# Mutating a nanobody against a bacterial uracil-DNA glycosylase-like protein

The binder covers a mostly helical surface of a bacterial uracil-DNA glycosylase-like domain-containing protein, where hydrophobic side chains lie among polar and charged ones. All structures and binding outcomes here are computed predictions, untested by experiment.

Target: MFEDIPKSLGNMKVREERHRLLEMPHIAPLTSFVHALREEMGSDYAIPYFDPLDGGIVAPMLFLLEAPGPKAVASGFISRNNPDETAKNTFLLTKEAGIDRKSTVLWNVVPWYIGSGSKIRPATIQDIKPALDSLRLLLSMLTKLQSIVLVGCKAALVESDVRRMHPAIKVFKISHPSPLFVNRLPGNREKLLEEIKRVAHAEIQL

Starting nanobody: QVQLVESGGGLVQAEGSLRLSCLVSGDISSIYLLGWYRQAPGKQREFVARITNQDVSSYADSVRGRFTISKDNSKKTLYLQMGSLQPEDTAVYYCRLYAGGPYWGQGTQVTVSS

Co-folded model of the target and the binder:
Amino acid sequence: MFEDIPKSLGNMKVREERHRLLEMPHIAPLTSFVHALREEMGSDYAIPYFDPLDGGIVAPMLFLLEAPGPKAVASGFISRNNPDETAKNTFLLTKEAGIDRKSTVLWNVVPWYIGSGSKIRPATIQDIKPALDSLRLLLSMLTKLQSIVLVGCKAALVESDVRRMHPAIKVFKISHPSPLFVNRLPGNREKLLEEIKRVAHAEIQL
Amino acid sequence: QVQLVESGGGLVQAEGSLRLSCLVSGDISSIYLLGWYRQAPGKQREFVARITNQDVSSYADSVRGRFTISKDNSKKTLYLQMGSLQPEDTAVYYCRLYAGGPYWGQGTQVTVSS
Repeated sequence: MFEDIPKSLGNMKVREERHRLLEMPHIAPLTSFVHALREEMGSDYAIPYFDPLDGGIVAPMLFLLEAPGPKAVASGFISRNNPDETAKNTFLLTKEAGIDRKSTVLWNVVPWYIGSGSKIRPATIQDIKPALDSLRLLLSMLTKLQSIVLVGCKAALVESDVRRMHPAIKVFKISHPSPLFVNRLPGNREKLLEEIKRVAHAEIQL
Repeated sequence: QVQLVESGGGLVQAEGSLRLSCLVSGDISSIYLLGWYRQAPGKQREFVARITNQDVSSYADSVRGRFTISKDNSKKTLYLQMGSLQPEDTAVYYCRLYAGGPYWGQGTQVTVSS
């Protein structure tokens, strides 16, 4: 078992080991969900797996981002271990906030890559509306879920849909961990850290 | 280790109804996703409907409002209730179980006459 560090999924051996975990009990249902979604959407859609190092179906917290980036497509996983700065910030900030990764599952409002080659584009309503059925199905499978954290402004667009799908769920909105936000102004990293800490404190009180 | 047997297909006139069944050998309550697919002659297999172990269902746009997926855990059976059938629904219908490996039934023919 390789050490859990930022960007470790840049290493092919780490990716191979992660793939061998896809049928572990906590993640196997989500692996099946991805297979089903790939079968529905067809081979033109790149849909990475959920990360077996996260909590899977037993997680009380879902972090919902916009769509997979190019590094997630390349690694095959929606993971805070991907070799990009957004993933590194997610890794570091959730750890600093005291959130056990086994208490979380990471996913996207749009499960498939929406770019051209290596260039991602912002999600549109035409991307999000077809993806909402898959989100509704996913939320039904996460039976231990207590909160959903909408990450960034594009994910925040689905707040009303999420509340409709799961009326009792706690919904949080946090800033995006992209270096474009985190590094843009002094204090942005600390602001995001405090937002994540508020999520952590609410989960403890549950 | 898991086997799927479809039944209930046949010939039906347009606007008619059929109920497909899929018997699962194994514990259906431990399976998180089950579904129906179909394949018309000369076409690729396409998604029809899917259901979770929490009875939340999803449908292809072409069948939404006309078809209903359901399951009965005590009978280990997945169902597809098909209503308002049209000739374009003519296909072999396959039961699909999502658990580790790819599990498909052998299929049941549905033919809708005009």

Numbering runs sequentially along each chain, without an antibody scheme. Each round mutates the parent, meaning the best design so far.

## Round 1: R96L

With R96L, the binder is predicted to grip the target worse. R96 in CDR3 forms a salt bridge with target E39, whereas leucine makes no steady contact. Binder Y98 also loses its hydrogen bond to E39, so this acid probably misses its polar partners. The parent stays.

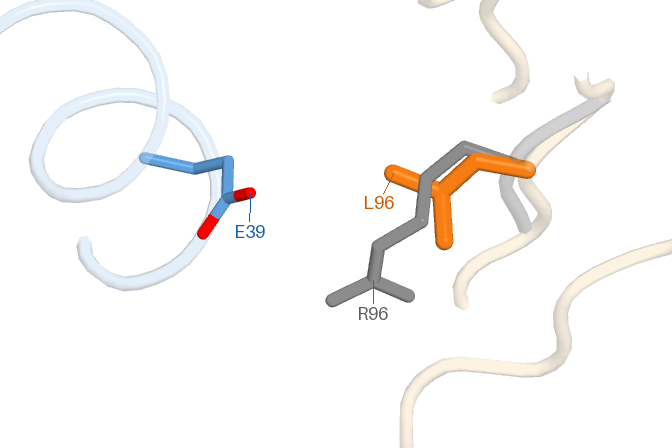
R96L beside target E39, with the old side chain gray, the new one orange and target residues blue. Throughout, dashed lines are the polar contacts of just the one model drawn; the text follows the consensus of the predictions, so the two can differ.

## Round 2: L33I/Y98F

In this model, L33I/Y98F appears to leave the binder far worse at binding. In the parent, L33 in CDR1 rests against target S32, F33 and M141, while Y98 in CDR3 lies along target S32, A36 and E39. The mutant cannot be placed reliably, and this round cannot separate the two changes. Both are dropped.

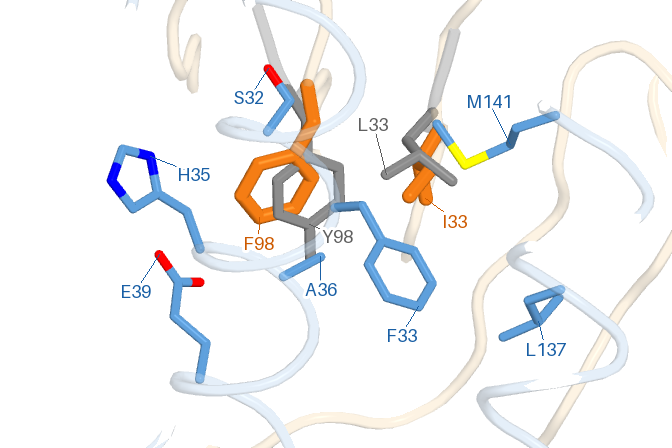
L33I/Y98F with target S32, F33, H35, A36, E39, L137 and M141.

## Round 3: Y59Q

Following Y59Q, the target is expected to be bound far better than by the parent. Y59 in CDR2 only grazes target D133, and glutamine has no lasting contact, so the contacts do not explain the gain. Y59Q is carried forward.

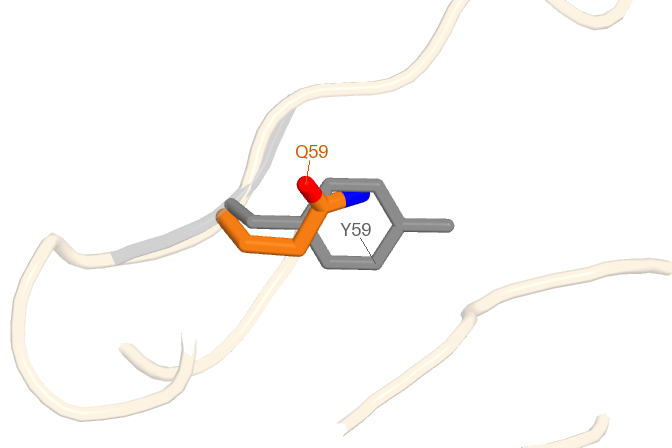
Y59Q, with no target residue near enough to be drawn.

## Round 4: L33I

With L33I alone, the predicted grip is far worse. Leucine sits against target F33 and M141, but the isoleucine variant has no dependable binding mode. The two are equally large and similarly hydrophobic, which points to shape: isoleucine branches next to the backbone and may fit poorly. This mutation could account for round 2 by itself. Leucine stays.

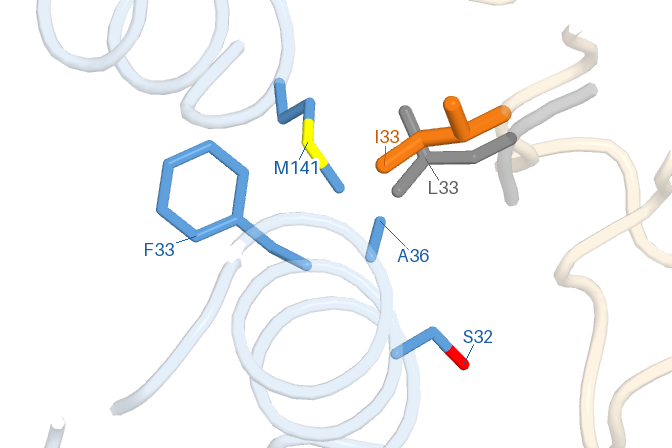
L33I with target S32, F33, A36 and M141.

## Round 5: L33S

In the model, L33S leaves the binder far worse at binding. Serine gives up leucine's contacts with target F33 and M141, and binder T52 also comes away from M141. A small polar side chain probably leaves this hydrophobic patch uncovered. The parent is kept.

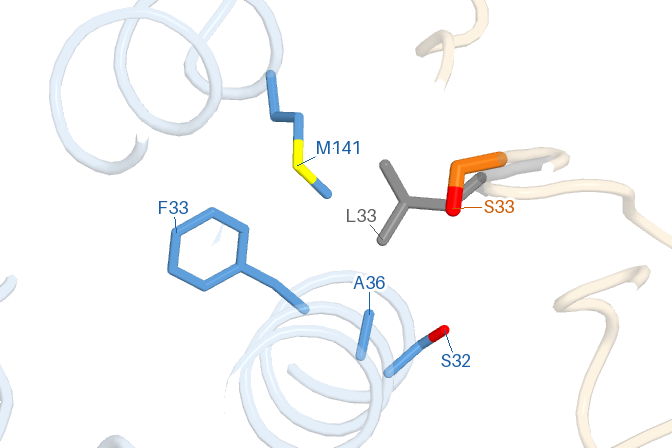
L33S with target S32, F33, A36 and M141.

## Round 6: Q54E

Following Q54E, predicted binding falls far below the parent's. Glutamine and glutamate at this CDR2 position both lie against target S140 and T143, so the contacts offer no explanation. One possibility is the cost of partly burying a charge with no positive partner. Glutamine stays.

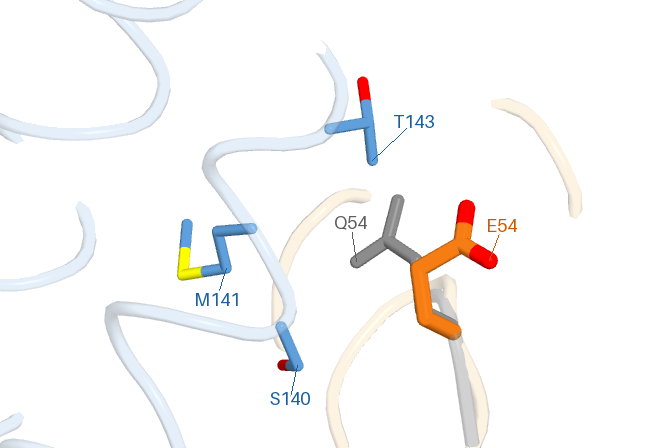
Q54E with target S140, M141 and T143.

## Round 7: V56D

With V56D, the binder is computed to hold the target far less well. V56 in CDR2 nestles against target R136, L137 and S140, and the mutant has no trustworthy placement. Aspartate might in principle pair with R136, but nonpolar contact with L137 seems to matter more. The mutation is dropped.

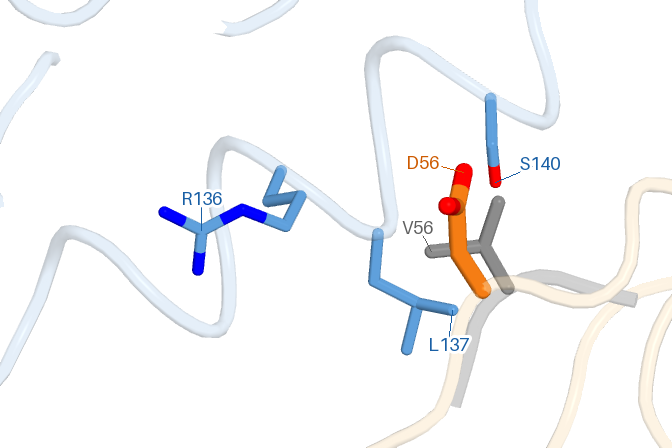
V56D with target R136, L137 and S140.

## Round 8: L33F/S58Y

In this model, L33F/S58Y appears to make binding far worse. Phenylalanine keeps leucine's contacts with target F33 and M141. In CDR2, S58 touches target D133, and the larger tyrosine reaches E40 as well. Meanwhile binder T52 leaves target M141 and binder Q54 leaves target T143, suggesting that the loop shifts. The pair is not kept.

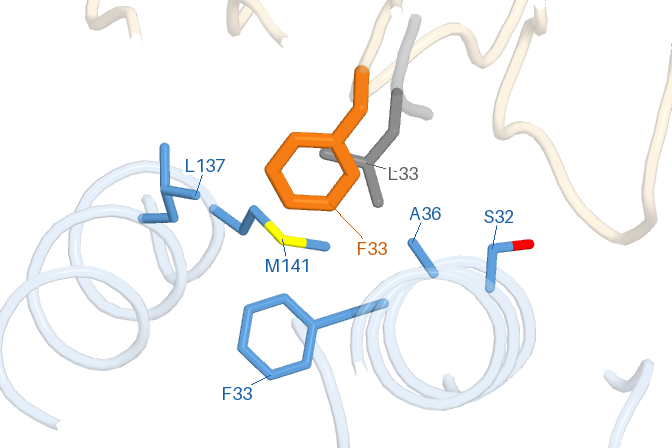
The L33F mutation of this pair, with target S32, F33, A36, L137 and M141.

## Round 9: L33F

Following L33F alone, the target is expected to be bound better than by the parent. The ring retains target F33 and M141 and adds S32 and A36, probably filling the patch more completely than leucine. This implicates S58Y, alone or in combination, in the previous round's loss. L33F joins Y59Q in the parent.

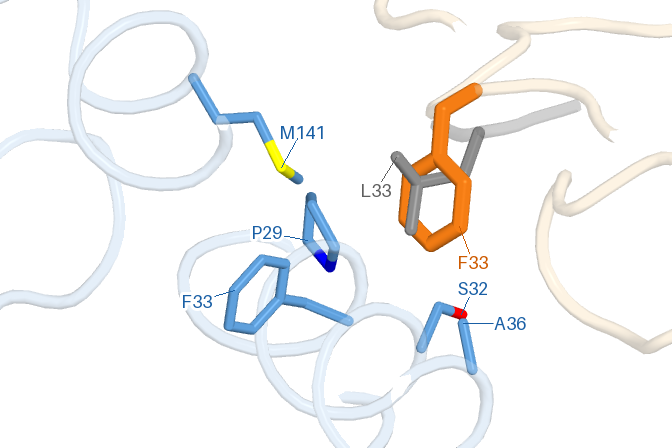
L33F with target P29, S32, F33, A36 and M141.

## Round 10: Y32R/F33M

With Y32R/F33M, the modelled grip is far worse. Arginine in CDR1 keeps tyrosine's contacts with target A28, P29 and S32, adding a salt bridge to E23 and hydrogen bonds to S32 and the A28 backbone. Methionine, however, touches only target F33, giving up S32, A36 and M141. Lost packing may outweigh the polar gains, though neither mutation is tested alone. The parent stays.

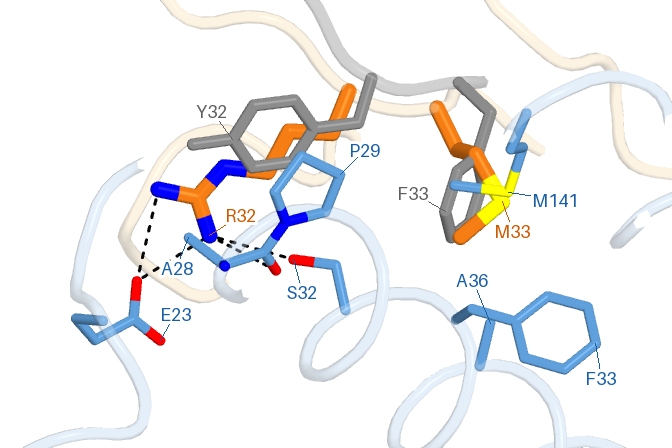
Y32R/F33M with target E23, A28, P29, S32, F33, A36 and M141.

## Round 11: N53M/Y98F

In the model, N53M/Y98F leaves the binder better at binding. Position 53 in CDR2 has no steady target contact before or after. F98 still lies on target S32 and A36 but lacks the hydroxyl that bonded to E39. That bond seems dispensable here, but the contacts do not explain the gain, and neither mutation can be credited alone. Both are carried forward.

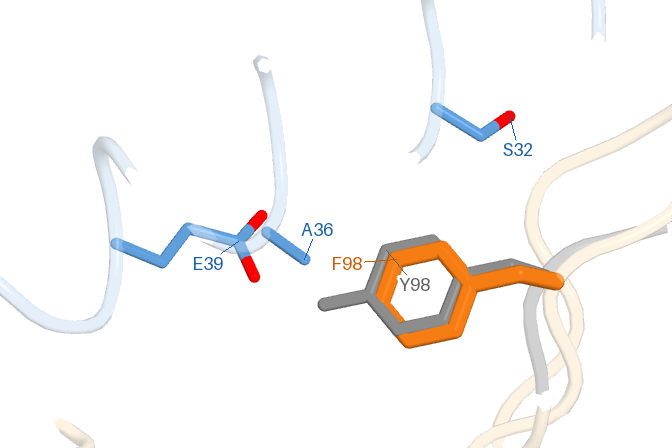
The Y98F mutation of this pair, with target S32, A36 and E39.

## Round 12: F33I/F98Y

Following F33I/F98Y, predicted binding is far weaker than the parent's. Isoleucine touches target F33, A36 and M141 but loses S32. Tyrosine also leaves S32, lying on target H35, A36 and E39 and restoring the hydrogen bond to E39, while binder Y37 loses its own. The result fits isoleucine's earlier poor showing, although F98Y may contribute. Both are dropped.

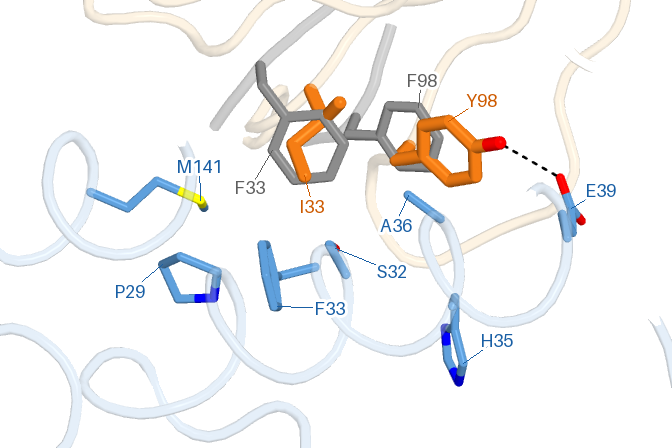
F33I/F98Y with target P29, S32, F33, H35, A36, E39 and M141.

## Round 13: R96N

With R96N, the binder is predicted to grip far worse. Asparagine makes no steady contact, so position 96 loses its salt bridge to target E39. Framework R45 pairs with E39 instead and binder F98 gains contacts, but binder Y37, T52 and Q54 lose theirs with target E39, M141 and T143, respectively. Since leucine also fares worse, arginine's charge and reach probably help position the binder. R96 stays.

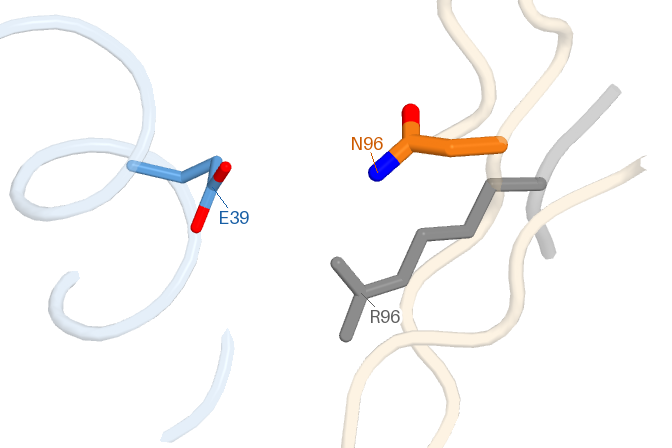
R96N with target E39.

## Round 14: R50K/T52H

In this model, R50K/T52H appears to leave binding far worse, with no reliable placement for the mutant. In the parent's CDR2, R50 forms a salt bridge with target E40 and a hydrogen bond to the A36 backbone. T52 touches target L137 and M141 and hydrogen-bonds to S140. Lysine may not reproduce arginine's bonding, or histidine may be too bulky. The parent is kept.

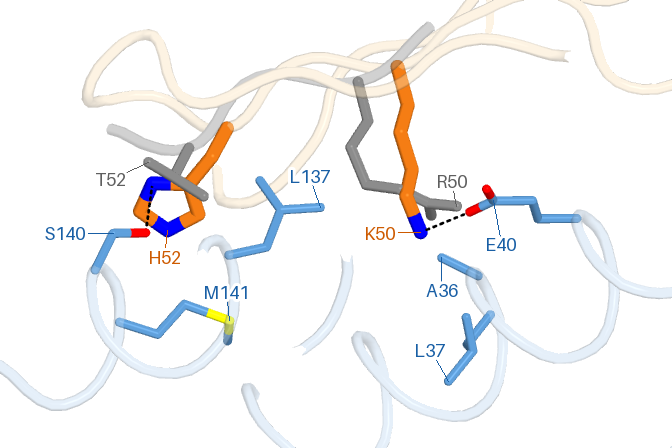
R50K/T52H with target A36, L37, E40, L137, S140 and M141.

## Round 15: S57D

Following S57D, the target is expected to be bound about as well as by the parent. This CDR2 position hydrogen-bonds to target R136 through its backbone both before and after, which probably explains why the side chain matters little. Serine stays.

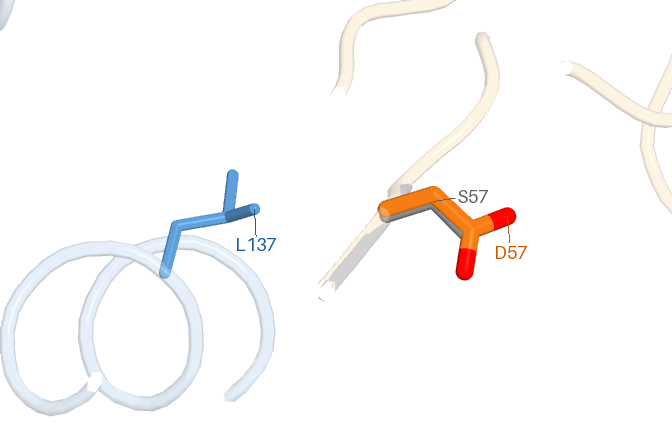
S57D with target L137.

## The resulting design

The best design carries L33F/N53M/Y59Q/Y98F. It is predicted to bind far better than the starting nanobody, and its interface is modelled with confidence.

Final nanobody: QVQLVESGGGLVQAEGSLRLSCLVSGDISSIYFLGWYRQAPGKQREFVARITMQDVSSQADSVRGRFTISKDNSKKTLYLQMGSLQPEDTAVYYCRLFAGGPYWGQGTQVTVSS

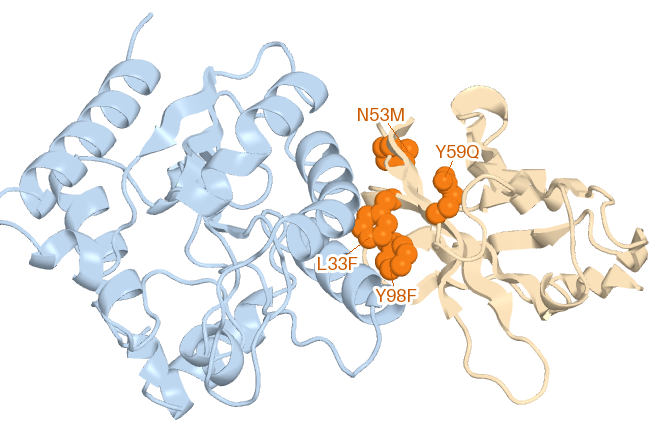
The final complex, with the target pale blue, the binder pale orange and side chains that differ from the start as orange spheres.

## What this target wants from a binder

The predictions favor a large hydrophobic side chain at binder position 33, covering target F33, A36 and M141. Phenylalanine does best, ahead of leucine, while isoleucine and serine are disfavored. Nearby, binder Y32 and F98 lay their rings along the same target helix.

The target's acids are met by arginines: binder R96 pairs with E39, R50 with E40, and framework R64 with D133. The evidence is clearest for R96, where both uncharged replacements lower predicted binding.

Along target R136, L137, S140 and T143, the predictions favor keeping the binder's small T52, neutral Q54 and nonpolar V56. They argue against acids at 54 and 56 and probably against bulk at 58, while position 57 tolerates aspartate. They also favor glutamine over tyrosine at 59, for reasons the contacts do not reveal.